The binder covers a mixed surface on the polymerase beta nucleotidyltransferase domain-containing protein from Ignavibacteria: a helix with an exposed phenylalanine, a largely hydrophobic strand, a cluster of acidic side chains and the loop that follows it.

Target sequence: MLSKELKSEIKKRLLAKFDLEKIILFGSQARGTANWKSDVDLLLIGDVKYDRFRMMTDALRSLGRMKYAFDVIILTSDEFEEDKYIPGTIARYAFKEGKVIYEK

Starting nanobody (VHH): QVQLQESGGGLVQAGGSLRLSCAASGRTISRYDIGWYRQAPGKERELVATITTSGGTSYADSVRGRFTIARDNAKNTVYLQMNSLNPEDTAVYYCNALLIRGPGGDWGNYWGQGTQVTVSS

Structure prediction before any mutation:
């Protein structure tokens, strides 16, 4: 489980770069099954200002020099709301099993 | 589940060329957008080139005109042709396959293990 200090640093770095509506931690960190090798999986919800590769890259750079490996996926608010009840989607997975660490 | 394996790296003199391959297994990657990234020692990972499912491409300013990304869906492989290499291109090169909202709600974000490119002066 991520520390309160780590969650605060993630929020600080990402919100300095992006105008996000929500940040959801998902995967093994959210389930409490993470070990020292586990990625920190983040779903960022907000406007896609440019292509998703650029946003993912900028997010990973913002989280650089932290001791964790990060994996970042980005959805718009419309995409998240549309998909969050649909089985199989990342939105549903994050909505069902994720932990919201930031919400505007 | 997609597994990605990069190959084609190695040692090359400045001004030389290399062609990297990112071969996928487990699934066809025709529905995935592909990115090539690189990470030099002591530096952050950077996006080098992308190719969308429709064939649209983009490049970092530092490689524009020298690198070309191409997709061969029949071989389930994406290539990065690197020409006019200089020592600042030295890095581990990674491919990434990204699908966010696929058919049936499918999604995935997969990384290869990387291939080393070393450009000597």
């Amino acid at each position: 489980m991520l520390s309160k200090e780590l969650k605060s640093e993630i929020k600080k770095r990402l919100l300095a770069k992006f105008d996000l509506e929500k940040i959801i931690l998902f995967g093994s960190q959210a389930r409490g099954t993470a070990n020292w090798k586990s990625d920190v999986d983040l779903l960022l919800i907000g406007d896609v200002k440019y292509d998703r590769f650029r946003m993912m890259t900028d997010a990973l750079r913002s989280l650089g020099r932290m001791k964790y490996a990060f994996d970042v996926i980005i959805l718009t608010s419309d995409e998240f709301e549309e998909d969050k009840y649909i089985p199989g989607t990342i939105a549903r997975y994050a909505f069902k099993e994720g932990k919201v660490i930031y919400e505007k | 589940q997609v597994q990605l394996q990069e190959s084609g790296g190695g040692l090359v003199q400045a001004g030389g060329s290399l062609r990297l391959s990112c071969a996928a297994s487990g699934r066809t990657i025709s529905r995935y957008d592909i990115g090539w990234y690189r990470q030099a020692p002591g530096k952050e990972r950077e996006l080098v080139a992308t190719i969308t499912t429709s064939g649209g491409t983009s490049y970092a300013d530092s490689v524009r005109g020298r690198f070309t990304i191409a997709r061969d869906n029949a071989k389930n492989t994406v290539y990065l042709q690197m020409n006019s290499l200089n020592p600042e291109d030295t890095a581990v090169y990674y491919c990434n396959a990204l699908l966010i909202r696929g058919p049936g709600g499918d999604w995935g974000n997969y990384w290869g293990q990387g291939t080393q490119v070393t450009v000597s002066s």

Residues are numbered sequentially along each chain, not by an antibody scheme. All structures and changes in binding are computed predictions, and none has been confirmed by measurement.

In the starting design, which is the first baseline, binder residues D33, Y37, L47, T50 and L98 gather around target F53, while CDR3 reaches across the strand to the acidic cluster and loop. Each mutant is made from the current baseline and compared with it.

W107F, in CDR3, is predicted to diminish binding sharply. The tryptophan lies against target F26, I73, T89, I90 and Y93 and hydrogen-bonds to the backbone of G88. Phenylalanine is smaller and has no ring NH, which may explain the loss, although the mutant has no reliable pose to inspect.

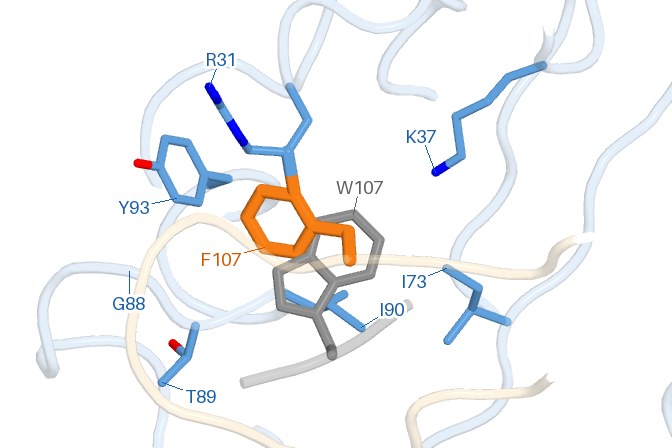
W107F, with the old side chain in gray, the new one in orange and target residues, including G88, I90 and Y93, in blue. These views use one predicted model apiece and draw its polar contacts as dashes; the text follows the consensus of the predictions, so the two can differ.

I34L, in CDR1, scores below the baseline. Both isoleucine and leucine only graze target F53, so the contacts do not explain the drop.

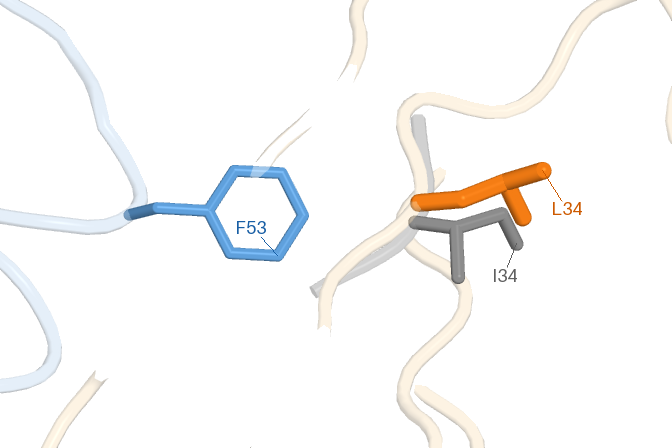
I34L beside target F53.

I100Y, in CDR3, is predicted to boost binding. Isoleucine rests against target R52 and I73, whereas tyrosine keeps R52 and reaches L75. Nearby, binder N96 gains contact with target F53, binder R101 packs against target D83 instead of L75, and binder G105 forms a backbone hydrogen bond with target G88. Binder W107 and N109 both lose target I73. An aromatic ring suits an arginine neighbour, but the benefit may also come from the resettled loop. Y100 joins the baseline.

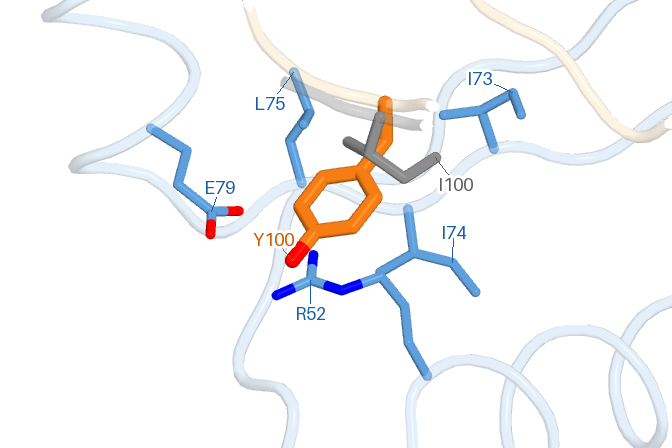
I100Y with target R52, I73 and L75.

G104S, in CDR3, is predicted to be harmless but brings no gain, and is not kept. Serine, like glycine, only brushes target G88, and a new contact between binder P103 and target I86 makes no evident difference.

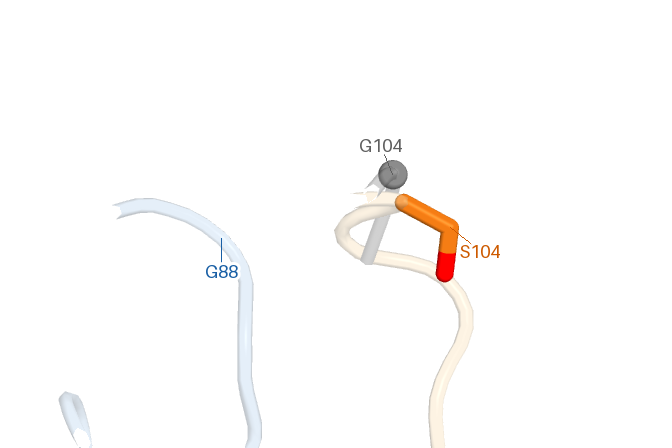
G104S next to target G88.

N96R, at the base of CDR3, is expected to make a much weaker binder. The asparagine sits against target F53, and the mutant cannot be placed with confidence. A long, charged side chain probably fits poorly among the residues enclosing that ring.

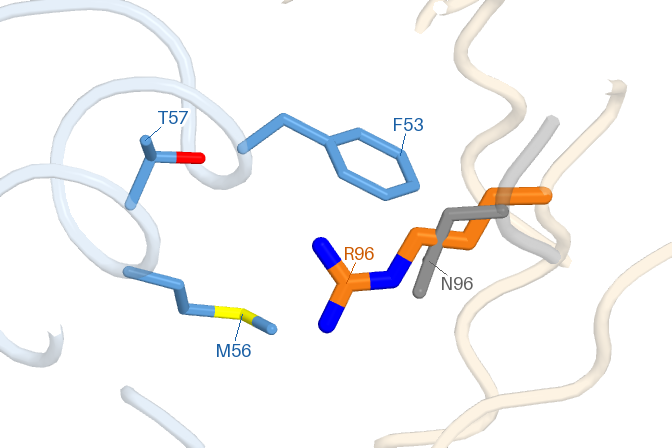
N96R with target F53, M56 and T57.

R101E, in CDR3, is predicted to be very harmful. The arginine forms salt bridges with target E79, E82 and D83. Glutamate would bring a negative charge to this acidic cluster, a plausible reason why no dependable pose emerges.

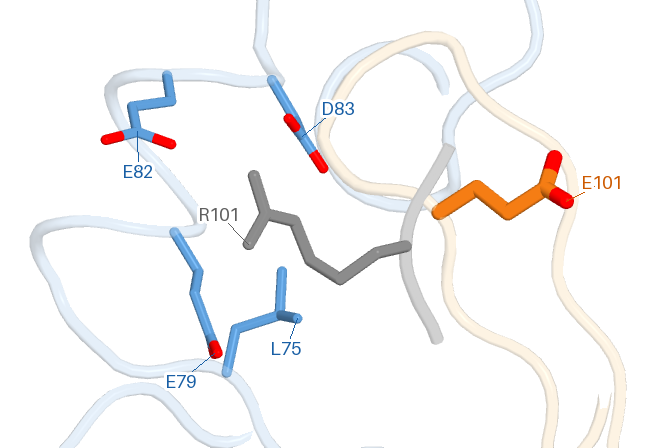
R101E laid onto the baseline pose, near target E79, E82 and D83.

Y100L scores far below the baseline. The ring that meets target R52 and L75 is gone, and the binding mode becomes uncertain. Since isoleucine supports a defined interface in the starting design, shape seems to matter here beyond hydrophobicity.

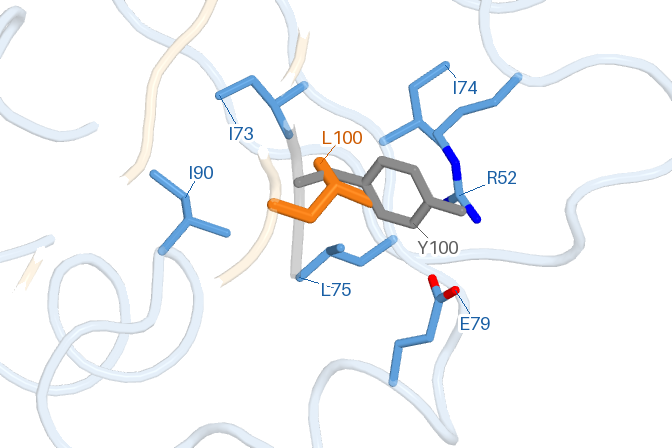
Y100L with target R52, I73 and L75.

W107F, now in the presence of Y100, is predicted to diminish binding greatly. This time there is a pose to examine: phenylalanine touches target G88 and retains T89, I90 and Y93, but no longer reaches F26. Packing also disappears between binder L47 and target R54, and between binder R101 and target D83. The smaller ring appears unable to span the site that tryptophan fills.

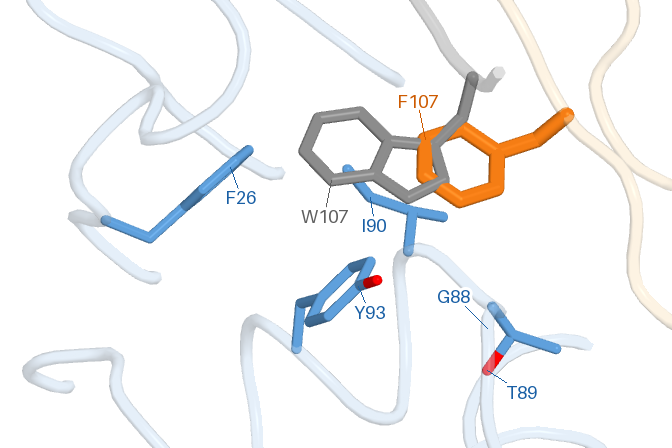
W107F among target F26, G88, T89, I90 and Y93.

With N109D, in CDR3, the nanobody is expected to be a far weaker binder. Asparagine contacts target M56 and hydrogen-bonds to D71 and the backbone of V72. Aspartate has nearly the same shape, but it lacks the amide donor and would face the like charge of target D71. Either could account for the absence of a trustworthy pose.

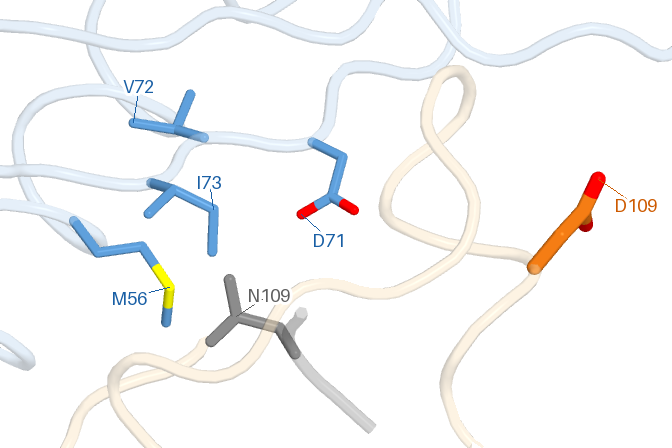
N109D laid onto the baseline pose, with target M56, D71 and V72.

G35L, in CDR1, is predicted to be strongly harmful. Glycine scarcely meets target F53, while leucine presses against target M56 and the whole pose shifts. Binder E44 picks up target G64 and the backbone of R65, and binder W107 reaches target Q29. However, binder Y37 loses target F53 and T57, including its hydrogen bond. The space left by glycine probably lets the framework sit close to the helix.

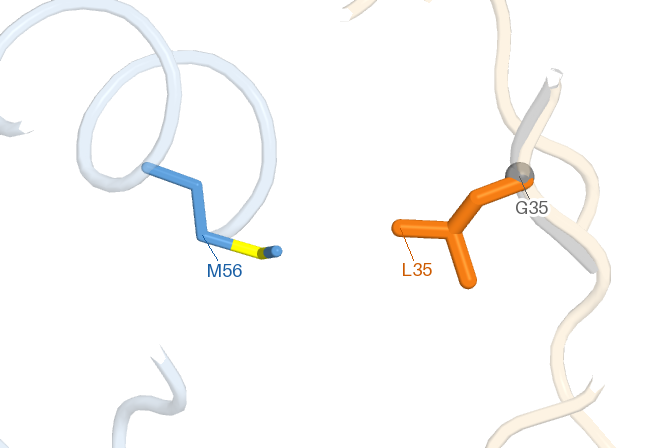
G35L beside target M56, with the old binder laid onto the new pose.

N109R is predicted to diminish binding. Arginine stays against target M56 but gives up the hydrogen bonds to D71 and V72. Binder L98 gains target M56, while binder R101 loses its salt bridge to target E79. A positive charge might seem a natural partner for target D71, yet the geometry of the short amide apparently serves better.

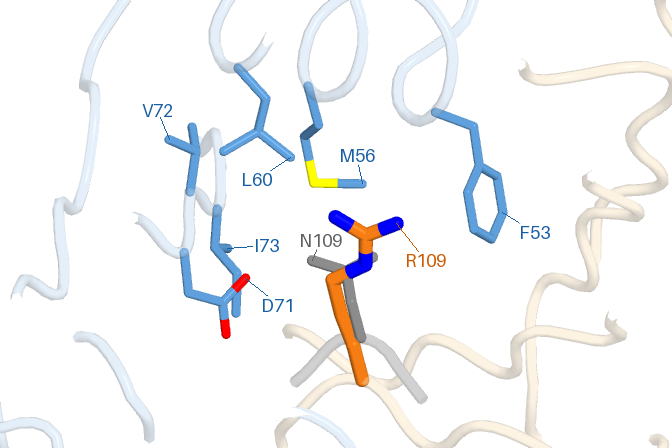
N109R with target M56, D71 and V72.

Y100S scores below the baseline. Serine still touches target R52 but falls short of L75. Several changes that came with tyrosine are reversed: binder R101 moves its packing from target D83 back to L75, and binder G105 loses its backbone bond to target G88. This suggests that tyrosine helps organize the loop. The contacts do not explain why serine costs less than leucine.

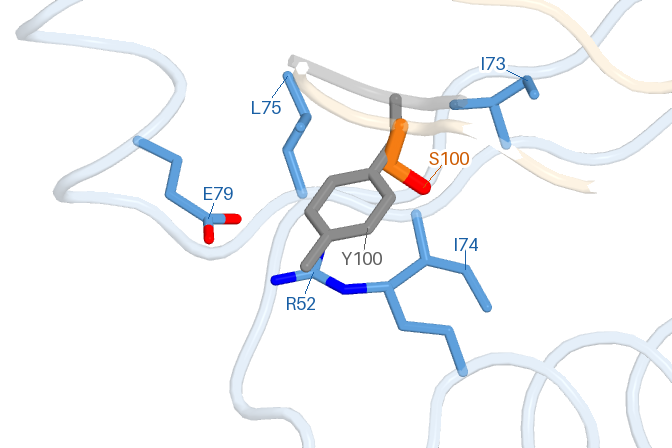
Y100S with target R52, I73 and L75.

R101Y is expected to give a much weaker binder. Tyrosine offers bulk and a hydroxyl, but it cannot replace the salt bridges to target E79, E82 and D83, and the mutant finds no convincing placement.

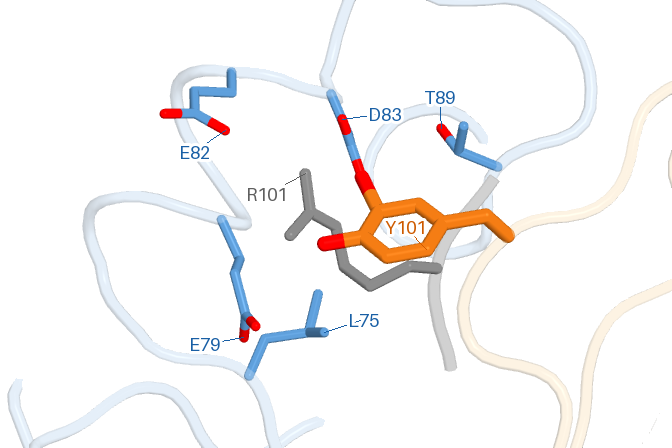
R101Y near target E79, E82 and D83.

L98R, in CDR3, is predicted to be highly harmful. Leucine provides a nonpolar surface for target F53, and with arginine the complex is poorly defined. The likely cost is burying a charge beside that ring, on a helix that already carries target R52 and R54.

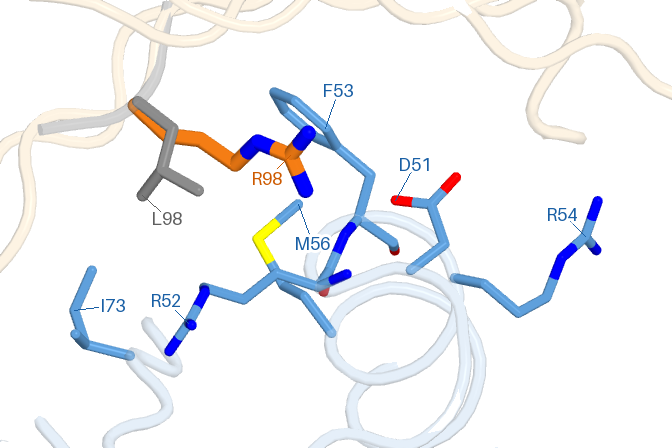
L98R laid onto the baseline pose, with target R52, F53 and R54.

R101G scores far below the baseline. Removing the side chain takes away both its charge and its packing against target E79 and D83, and no reliable pose remains. Glycine may also loosen the loop.

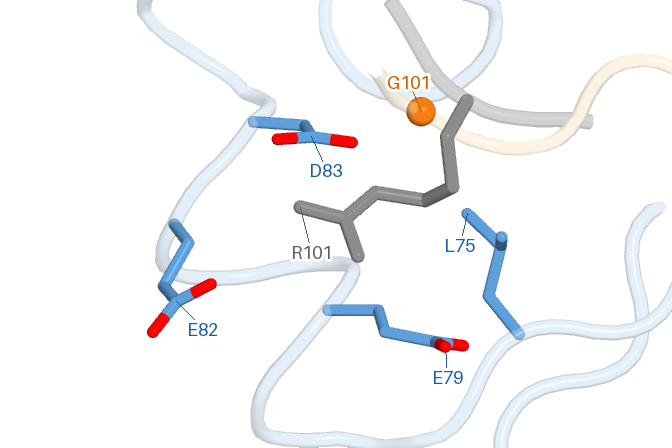
R101G with target L75, E79, E82 and D83.

G105W, in CDR3, is predicted to be helpful. The backbone hydrogen bond to target G88 persists, and the tryptophan now also lies against that residue. A target glycine leaves its backbone exposed, so a flat ring can plausibly cover extra surface there without disturbing its neighbours. W105 is carried forward alongside Y100.

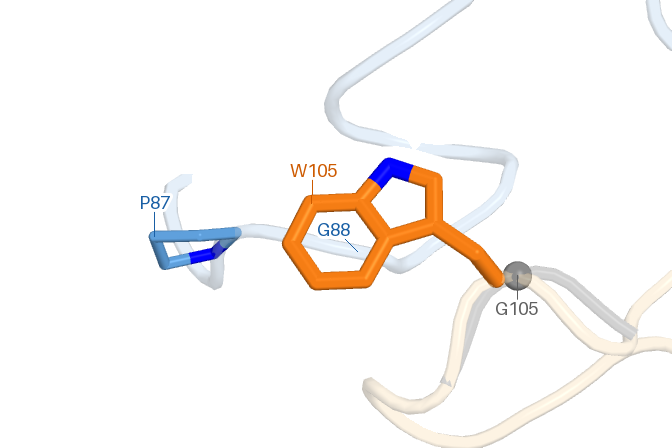
G105W beside target P87 and G88.

R101L is predicted to diminish binding severely. Leucine could mimic the nonpolar stem of arginine but not its pairing with target E79, E82 and D83, and its pose is uncertain. Loss of positive charge is the feature shared by every replacement tried here.

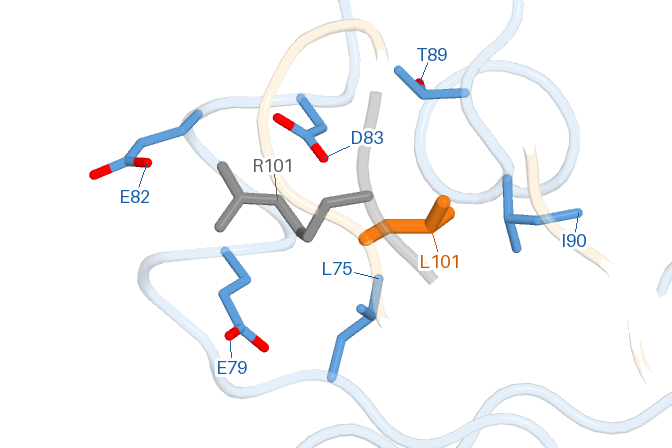
R101L near target E79, E82 and D83.

The best design combines I100Y and G105W. It scores far above the starting nanobody, and its interface is predicted with confidence.

Final sequence: QVQLQESGGGLVQAGGSLRLSCAASGRTISRYDIGWYRQAPGKERELVATITTSGGTSYADSVRGRFTIARDNAKNTVYLQMNSLNPEDTAVYYCNALLYRGPGWDWGNYWGQGTQVTVSS

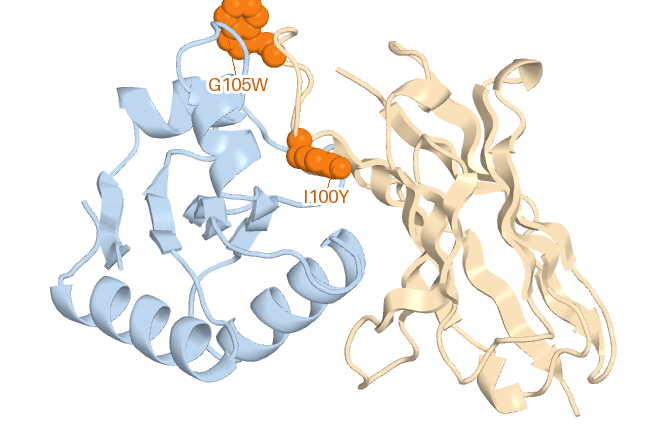
The final complex, with the target in pale blue, the binder in pale orange and the side chains from I100Y and G105W as orange spheres.

For this target, the predictions favor a binder that encloses target F53 and spreads CDR3 over the neighbouring strand, acidic cluster and loop. On the binder, they favor arginine at 101 for target E79, E82 and D83, tryptophan at 107 for the site lined by target F26, I90 and Y93, and asparagine at 109 for hydrogen bonds to target D71 and V72. The predicted gains come from aromatic rings: tyrosine at 100 against target R52 and L75, and tryptophan at 105 over target G88.

Around target F53, the predictions favor keeping binder I34, G35, N96 and L98, with Y37 seated on the helix. They argue against arginine at binder 96 or 98, added bulk at 35, a smaller ring at 107, leucine or serine at 100, either charge at 109, and any loss of the positive charge at 101.